Ranking antibody Fv variants against TfoX

The target was the bacterial competence protein TfoX, possibly a single domain of it. The site was a mostly helical surface where leucines lay among charged and polar side chains, next to the C-terminal tail.

Target sequence: MSKPLQNDLPGLGPKSLAMLAAAGIHDRAALQRLGAVAAYLQIKRAGQPPSLNLLWALEGALTGQHWQTVAREERTRLLLTLDAAQHPPSP

Starting Fv: VH: QVELVQSGAEVKKPGESLKISCKGSGYSFDYIFMGWVRQAPGKGLEWMGIIFAVDSETRYSPSFQGQVTISADKSISTAYLQWSSLKASDTAMYYCARAFMFGKNFAYAYWGQGTLVTVSS VL: DIALTQPASVSGSPGQSITISCTGTSSDIGAKILISWYQQHPGKAPKLMIYENSNRPSGVSNRFSGSKSGNTASLTISGLQAEDEADYYCSSASGTKASTVFGGGTKLTVL

Co-folded model of the target and the binder:
């Protein structure tokens, strides 16, 4: 019942899964509802200083891509989405 | 208020080095994308490149790759454009511009006031 | 990279509508490319007027509208006013390449 995240999230190792759990993100459905960017920010706010590799891995776990492919091909979109979550455009 | 303030105008000779700056204020610099745009006198806008402030990764227009260096110092919220050896053809106005996500793509919503660089012998 | 072609100049009288075209050099503009428009007054930095072909940022007059049909994007200015006299640039950005292209610019004269 209180089992940690497991093989639902390919490409996330035990340290990443522990960071998710510590931020209150306990299964794939929760991660999918948040999306990679919101989950990354929620982990950061929980006092855990995540690297960008975690952001790539979170997105890859949701999309089925390898994190290295995400880092090459989705970097611009993900980083601009991160910026927008902290600095929305002028009204 | 969110602002981009660029360093002052420069008058240089061919072969000299130059580093101009674009300082942001009123926001966090952590994940900002900063573009650089050239406008030669009486000419149109030319995109030079962009830097991701988070890790200083850069992308250059093919026309400017190897011709300039774009860099940033997050601790002082500043981006830079730098030449190791100026040419007369570098005479232009140089703008920094902050990229924002608009829908599914990005555009430049905030612009610095421009830095005029004049290179003459 | 794609190239964006604009007329060198257009003109109109106060109160009229004018349209500035922006044509891509490949079929990509017709299918997937999103166009932004910038206004630049002499000696000033550019200002974003339109993004994603037709959307206005907050603070931009509804006299400015954008559209795209086939391989051509258009900026239309209705109720033309003297302060609309400026240079106008279309632009396209690639998220994948983190790159941007500007059109050659169009000088609008208000007669």
């Amino acid at each position: 019942m209180s089992k940690p995240l497991q093989n639902d999230l390919p490409g996330l190792g035990p340290k990443s899964l522990a960071m998710l759990a510590a931020a209150g993100i306990h299964d794939r459905a929760a991660l999918q509802r948040l999306g990679a960017v919101a989950a990354y920010l929620q982990i950061k706010r929980a006092g855990q200083p995540p690297s960008l590799n975690l952001l790539w891995a979170l997105e890859g776990a949701l999309t089925g891509q390898h994190w290295q492919t995400v880092a090459r091909e989705e970097r611009t979109r993900l980083l601009l989405t991160l910026d927008a979550a902290q600095h929305p455009p002028s009204p | 208020q969110v602002e981009l303030v660029q360093s002052g105008a420069e008058v240089k000779k061919p072969g000299e080095s130059l580093k101009i700056s674009c300082k942001g204020s009123g926001y966090s610099f952590d994940y900002i994308f900063m573009g650089w745009v050239r406008q030669a006198p009486g000419k149109g806008l030319e995109w030079m490149g962009i830097i991701f402030a988070v890790d200083s990764e850069t992308r250059y227009s093919p026309s400017f790759q190897g011709q300039v260096t774009i860099s940033a110092d997050k601790s002082i919220s500043t981006a830079y454009l730098q030449w190791s050896s100026l040419k007369a053809s570098d005479t232009a106005m140089y703008y920094c511009a902050r990229a924002f996500m608009f829908g599914k793509n990005f555009a430049y919503a905030y612009w610095g006031q421009g830095t005029l660089v004049t290179v003459s012998s | 990279d794609i190239a964006l072609t604009q007329p060198a100049s257009v003109s109109g009288s106060p109160g009229q509508s004018i349209t500035i075209s922006c044509t891509g050099t490949s079929s990509d503009i017709g299918a997937k490319i999103l166009i932004s428009w910038y206004q630049q007054h002499p000696g000033k930095a550019p200002k974003l007027m339109i993004y994603e072909n037709s959307n206005r940022p907050s603070g931009v007059s509804n006299r400015f509208s954008g559209s795209k049909s086939g391989n051509t994007a258009s900026l239309t200015i209705s109720g033309l006013q003297a302060e609309d006299e400026a240079d106008y640039y279309c632009s396209s950005a690639s998220g994948t390449k983190a790159s941007t292209v500007f059109g050659g610019g169009t000088k609008l004269t208000v007669l």

All structures and binding effects were computed from modelled interfaces, not measured. Binder residues are marked VH or VL and numbered sequentially along each chain; unmarked residues belong to the target.

In the starting model, VH F33, VH F52, VH V54, VH M101 and VH F106 covered the surface around L79 and L80, flanked by salt bridges to K44, R75 and D83. Each trial was made on, and compared with, the best design so far, called the parent sequence.

1. VH F33→R with VH F100→Y ranked far worse. In the parent sequence, VH F33 in CDR-H1 lay against T76, L79 and L80, while VH F100 in CDR-H3 met P89. The variant could not be placed reliably on the target. Burying a charge among leucines was a plausible cost, but neither replacement was tested alone.

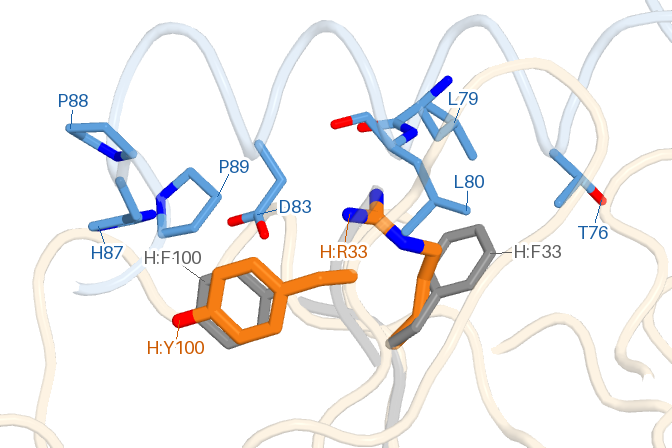
VH F33→R and VH F100→Y laid onto the parent pose near T76, L79, L80 and P89, with old side chains gray, new ones orange and target residues blue. Throughout, dashed lines are the polar contacts of just the one model drawn; a bond that most other predictions lack is treated as absent in the text.

2. VH S28→N with VH D55→E came out far behind in the prediction. VH S28 in CDR-H1 had made a backbone hydrogen bond to H87, and VH D55 in CDR-H2 a salt bridge with R75. Glutamate kept the charge, so its extra length may have mattered, but the paired replacement and an uncertain pose left the cause open.

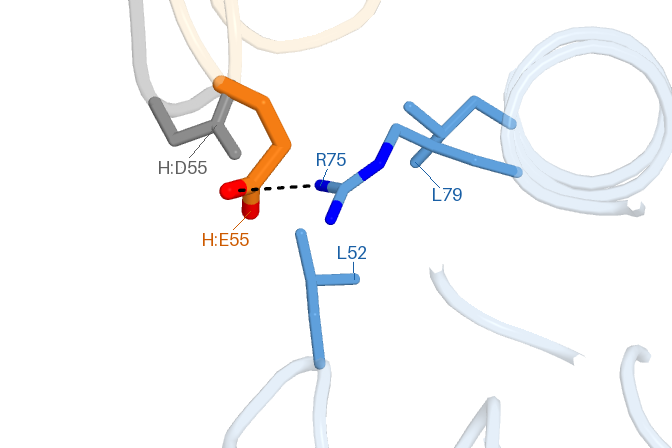
VH D55→E beside L52, R75 and L79.

3. VH D55→N alone ranked worse. Asparagine resembles aspartate in shape but is neutral and cannot form the salt bridge with R75. No dependable pose emerged, so the likely explanation, a charge pair lost with nothing in its place, remained an inference.

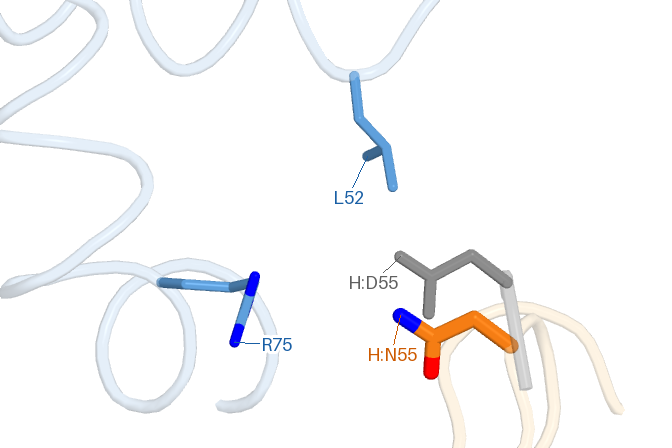
VH D55→N with L52 and R75.

4. VL G95→L was expected to enhance affinity and was carried forward. This CDR-L3 position kept its backbone hydrogen bond to T76, and the new side chain rested against T76 and R77. Leucine probably helped by covering the threonine methyl group and the aliphatic stem of the arginine, which glycine could not do.

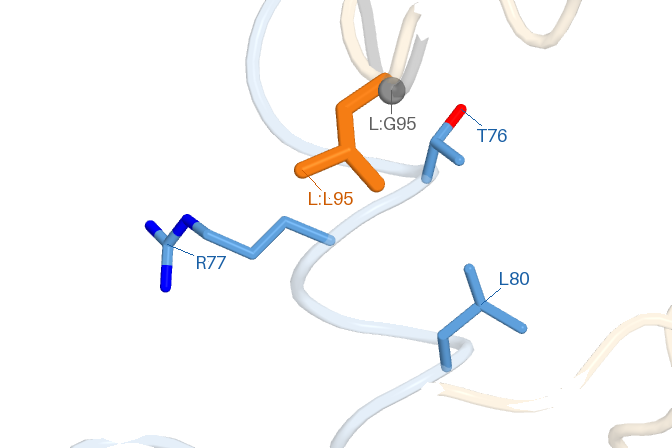
VL G95→L near T76, R77 and L80.

5. VL S58→M with VL L95→T underperformed in silico. In CDR-L2, methionine turned a glancing contact with P91 into packing. VL T95 kept the backbone hydrogen bond but no longer packed against T76 and R77, a loss that may have outweighed any gain at the tail.

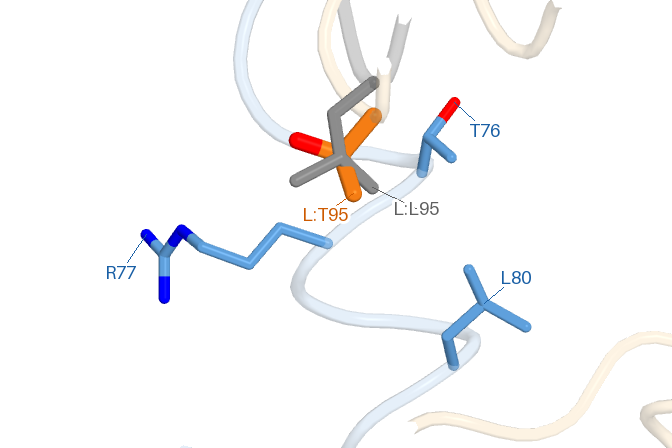
VL L95→T beside T76, R77 and L80.

6. VH D55→S with VL L95→S ranked far worse. Small, neutral serines could hardly reproduce the salt bridge to R75 or the leucine's coverage of T76 and R77. The modelled complex was unreliable, and the cost could not be divided between the replacements.

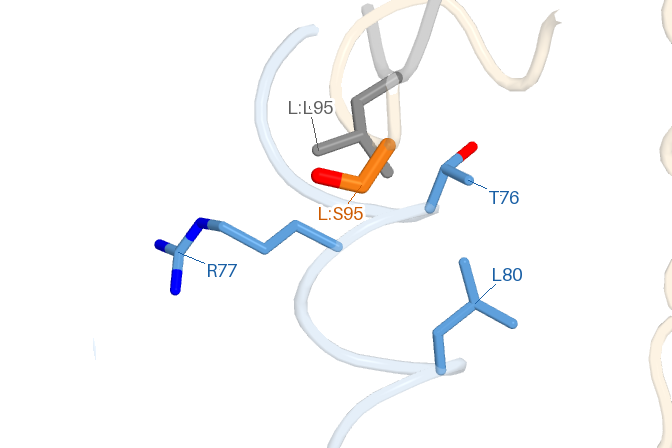
VL L95→S with T76, R77 and L80.

7. VH D55→Y came out about level, so the parent sequence stayed. Tyrosine gave up the R75 salt bridge and settled against L52, W56 and L79, while VH Y31 lost its contacts with K44, D83 and Q86. The new hydrophobic packing apparently offset these losses, a compensation that asparagine was poorly suited to provide.

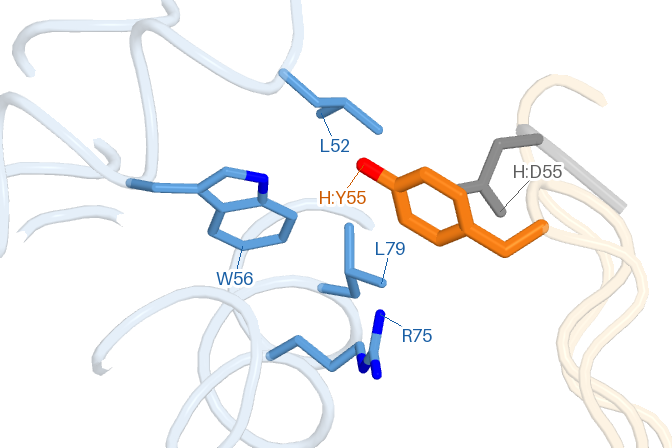
VH D55→Y among L52, W56, R75 and L79.

8. VH R98→M left the ranking about the same and was not kept. The salt bridge from CDR-H3 to D83 disappeared, methionine found no lasting partner, and VH F52 came away from T76. However, VH Y27 gained hydrogen bonds to D83 and H87 and packed against D83, which may have made up the difference.

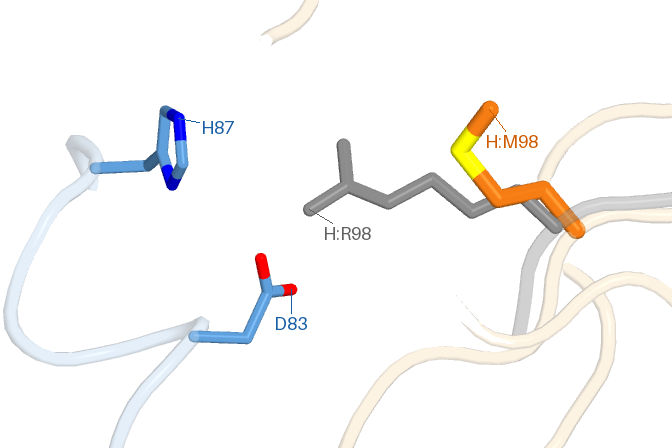
VH R98→M near D83 and H87.

9. VL L95→F roughly tied with the parent sequence, and leucine stayed. Phenylalanine preserved the contacts with T76 and R77 and also reached L80; elsewhere, VH M101 met T81 and VH F102 met P89. These additions brought no predicted advantage, suggesting that leucine already supplied the useful packing.

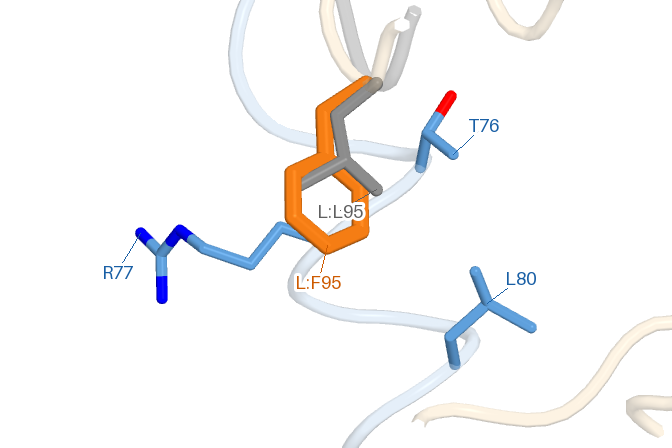
VL L95→F beside T76, R77 and L80.

10. VH Y31→N with VL L95→N was expected to reduce affinity. VH Y31 in CDR-H1 had hydrogen-bonded to K44 and lain along L82, D83 and Q86, whereas asparagine reached only D83. VL N95 retained just the backbone bond to T76. Both positions lost packing, so either could have contributed.

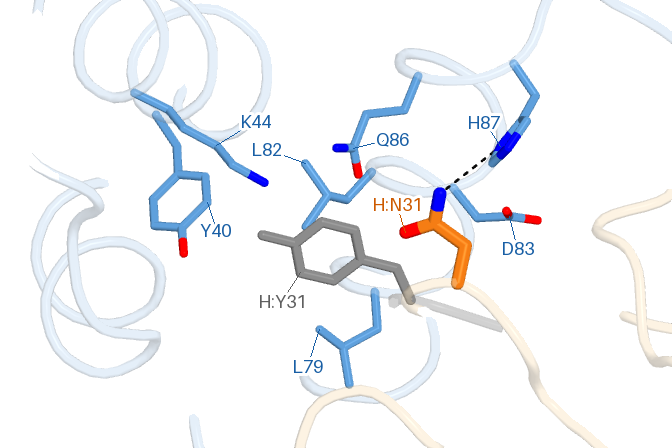
VH Y31→N near K44, L82, D83 and Q86.

11. VH I32→S with VH F100→V came out ahead in the prediction, and both entered the parent sequence. VH position 32 only grazed D83 before and after. VH F100 had by then rested on A84, while valine met P89. VH Y31 lost contact with K44 and Q86, and VH F52 with T76. The contacts did not explain the gain, and neither replacement could be credited alone.

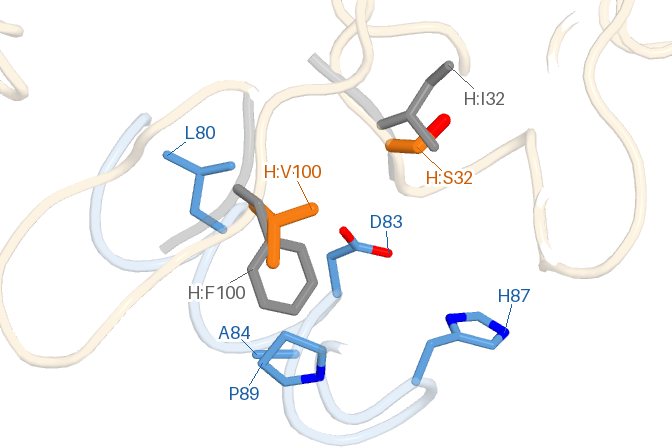
VH I32→S and VH F100→V with D83, A84 and P89.

12. VH F33→L outperformed the parent sequence in silico and was kept. Leucine touched only L80, where the ring had also covered T76 and L79. Meanwhile, VH Y31 gained packing against Y40 and Q86, and VH F52 returned to T76. A smaller, still hydrophobic side chain may have let its neighbours sit closer to the target.

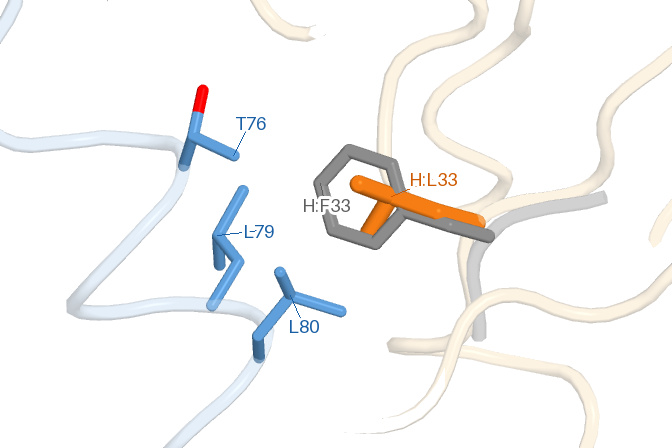
VH F33→L beside T76, L79 and L80.

13. VL K32→G made no appreciable difference to the ranking and was not retained. Neither residue at this CDR-L1 position held a consistent contact with the target, which probably explained why removing a long, charged side chain mattered so little.

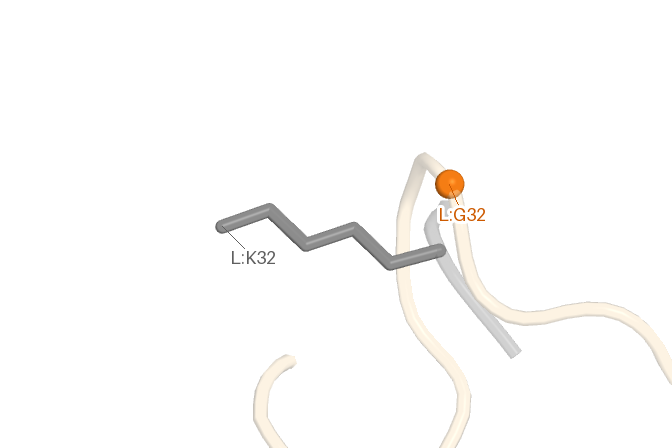
VL K32→G, with no target residue near enough to draw.

14. VL S58→I ranked about level, and serine stayed. In this parent sequence, VL S58 had no persistent contact with the target, and isoleucine established none. The added hydrophobic surface seemingly had nothing to bury itself against.

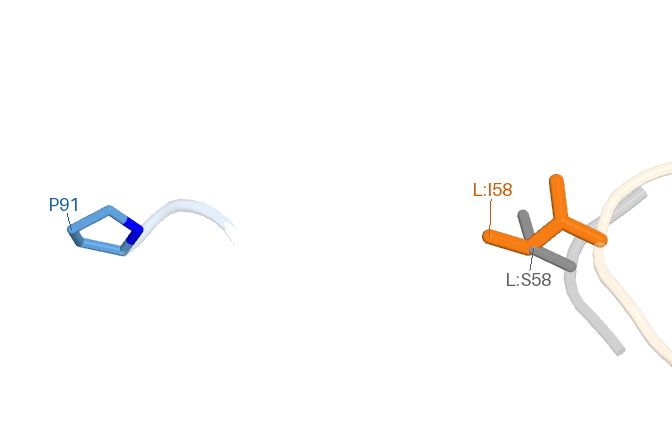
VL S58→I with P91.

15. VH Y31→F performed much like the parent sequence and was not adopted. Tyrosine had hydrogen-bonded to Y40 and packed against Y40, K44, L82 and Q86; phenylalanine kept only L82 and Q86. The tie suggested that the hydroxyl was dispensable as long as the ring remained.

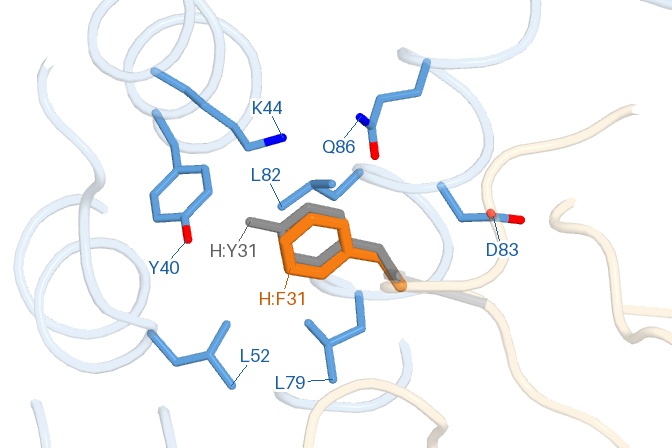
VH Y31→F among Y40, K44, L82 and Q86.

16. VH Y31→H with VL A98→Y fell far behind in the prediction. Histidine stayed on L82 and hydrogen-bonded to Q86 but lost Y40 and K44, while VH S28 gained packing against H87. In CDR-L3, VL Y98 touched T76 as alanine had. Because phenylalanine had lost Y40 and K44 without penalty, histidine's polarity or the new tyrosine's bulk seemed likelier causes, though neither was isolated.

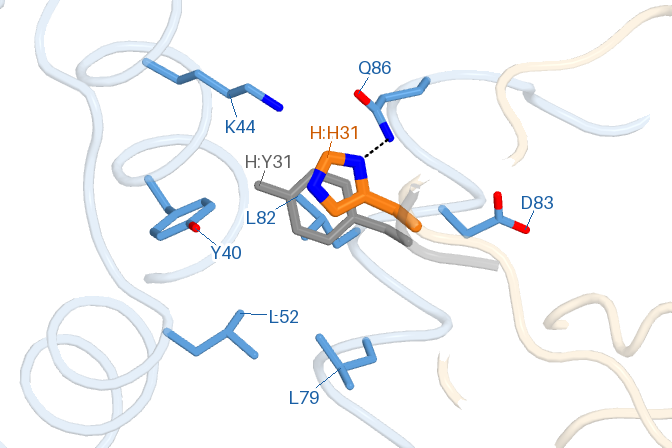
VH Y31→H near Y40, K44, L82 and Q86.

17. VH Y31→D with VL L95→V ranked worse. Aspartate lost Y40 but formed a salt bridge with K44, hydrogen-bonded to Q86 and still touched L82. Valine preserved the leucine's contacts, and VH F102 reached P89. The new polar bonds may not have repaid the loss of the ring, although the smaller valine could also have contributed.

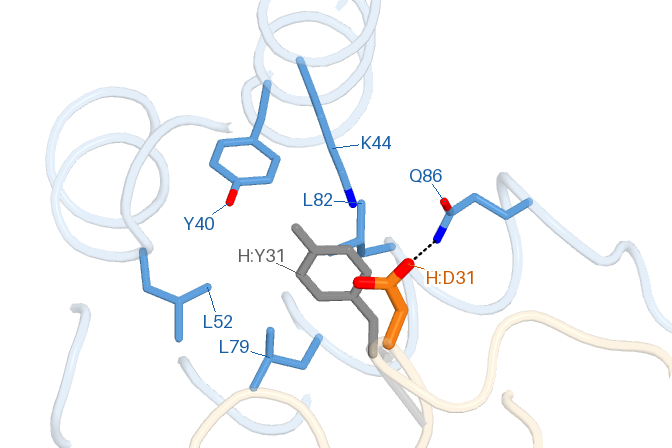
VH Y31→D with Y40, K44, L82 and Q86.

The best design overall came from trial 12. It carried VH I32→S, VH F33→L, VH F100→V and VL G95→L, ranked far better than the start, and had a confidently predicted interface.

Final Fv: VH: QVELVQSGAEVKKPGESLKISCKGSGYSFDYSLMGWVRQAPGKGLEWMGIIFAVDSETRYSPSFQGQVTISADKSISTAYLQWSSLKASDTAMYYCARAVMFGKNFAYAYWGQGTLVTVSS VL: DIALTQPASVSGSPGQSITISCTGTSSDIGAKILISWYQQHPGKAPKLMIYENSNRPSGVSNRFSGSKSGNTASLTISGLQAEDEADYYCSSASLTKASTVFGGGTKLTVL

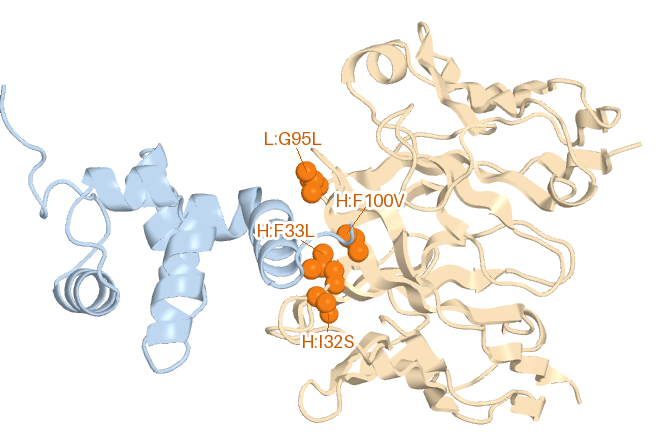
The whole final complex, with the target pale blue, the binder pale orange and side chains that differ from the start as orange spheres.

The predictions favored hydrophobic coverage of the helical face from T76 to L82. Leucine was preferred to phenylalanine at VH position 33, against L80, and either served at VL position 95, over T76 and R77. At VH position 31, a tyrosine or phenylalanine ring suited L82 and Q86. VH F52, VH V54, VH M101 and VH F106 completed this core but were never varied, and VH S32 and VH V100 were supported only as a pair.

At the edge, the predictions favored either aspartate at VH position 55, paired with R75, or tyrosine there, reaching the nearby hydrophobic patch. The salt bridge from VH R98 to D83 appeared replaceable. They argued directly against asparagine at VH position 55. Less firmly, because the evidence came from paired replacements, they argued against serine or glutamate there, a charge at VH position 33, bulk at VL position 98, and smaller polar residues at VH position 31 or VL position 95.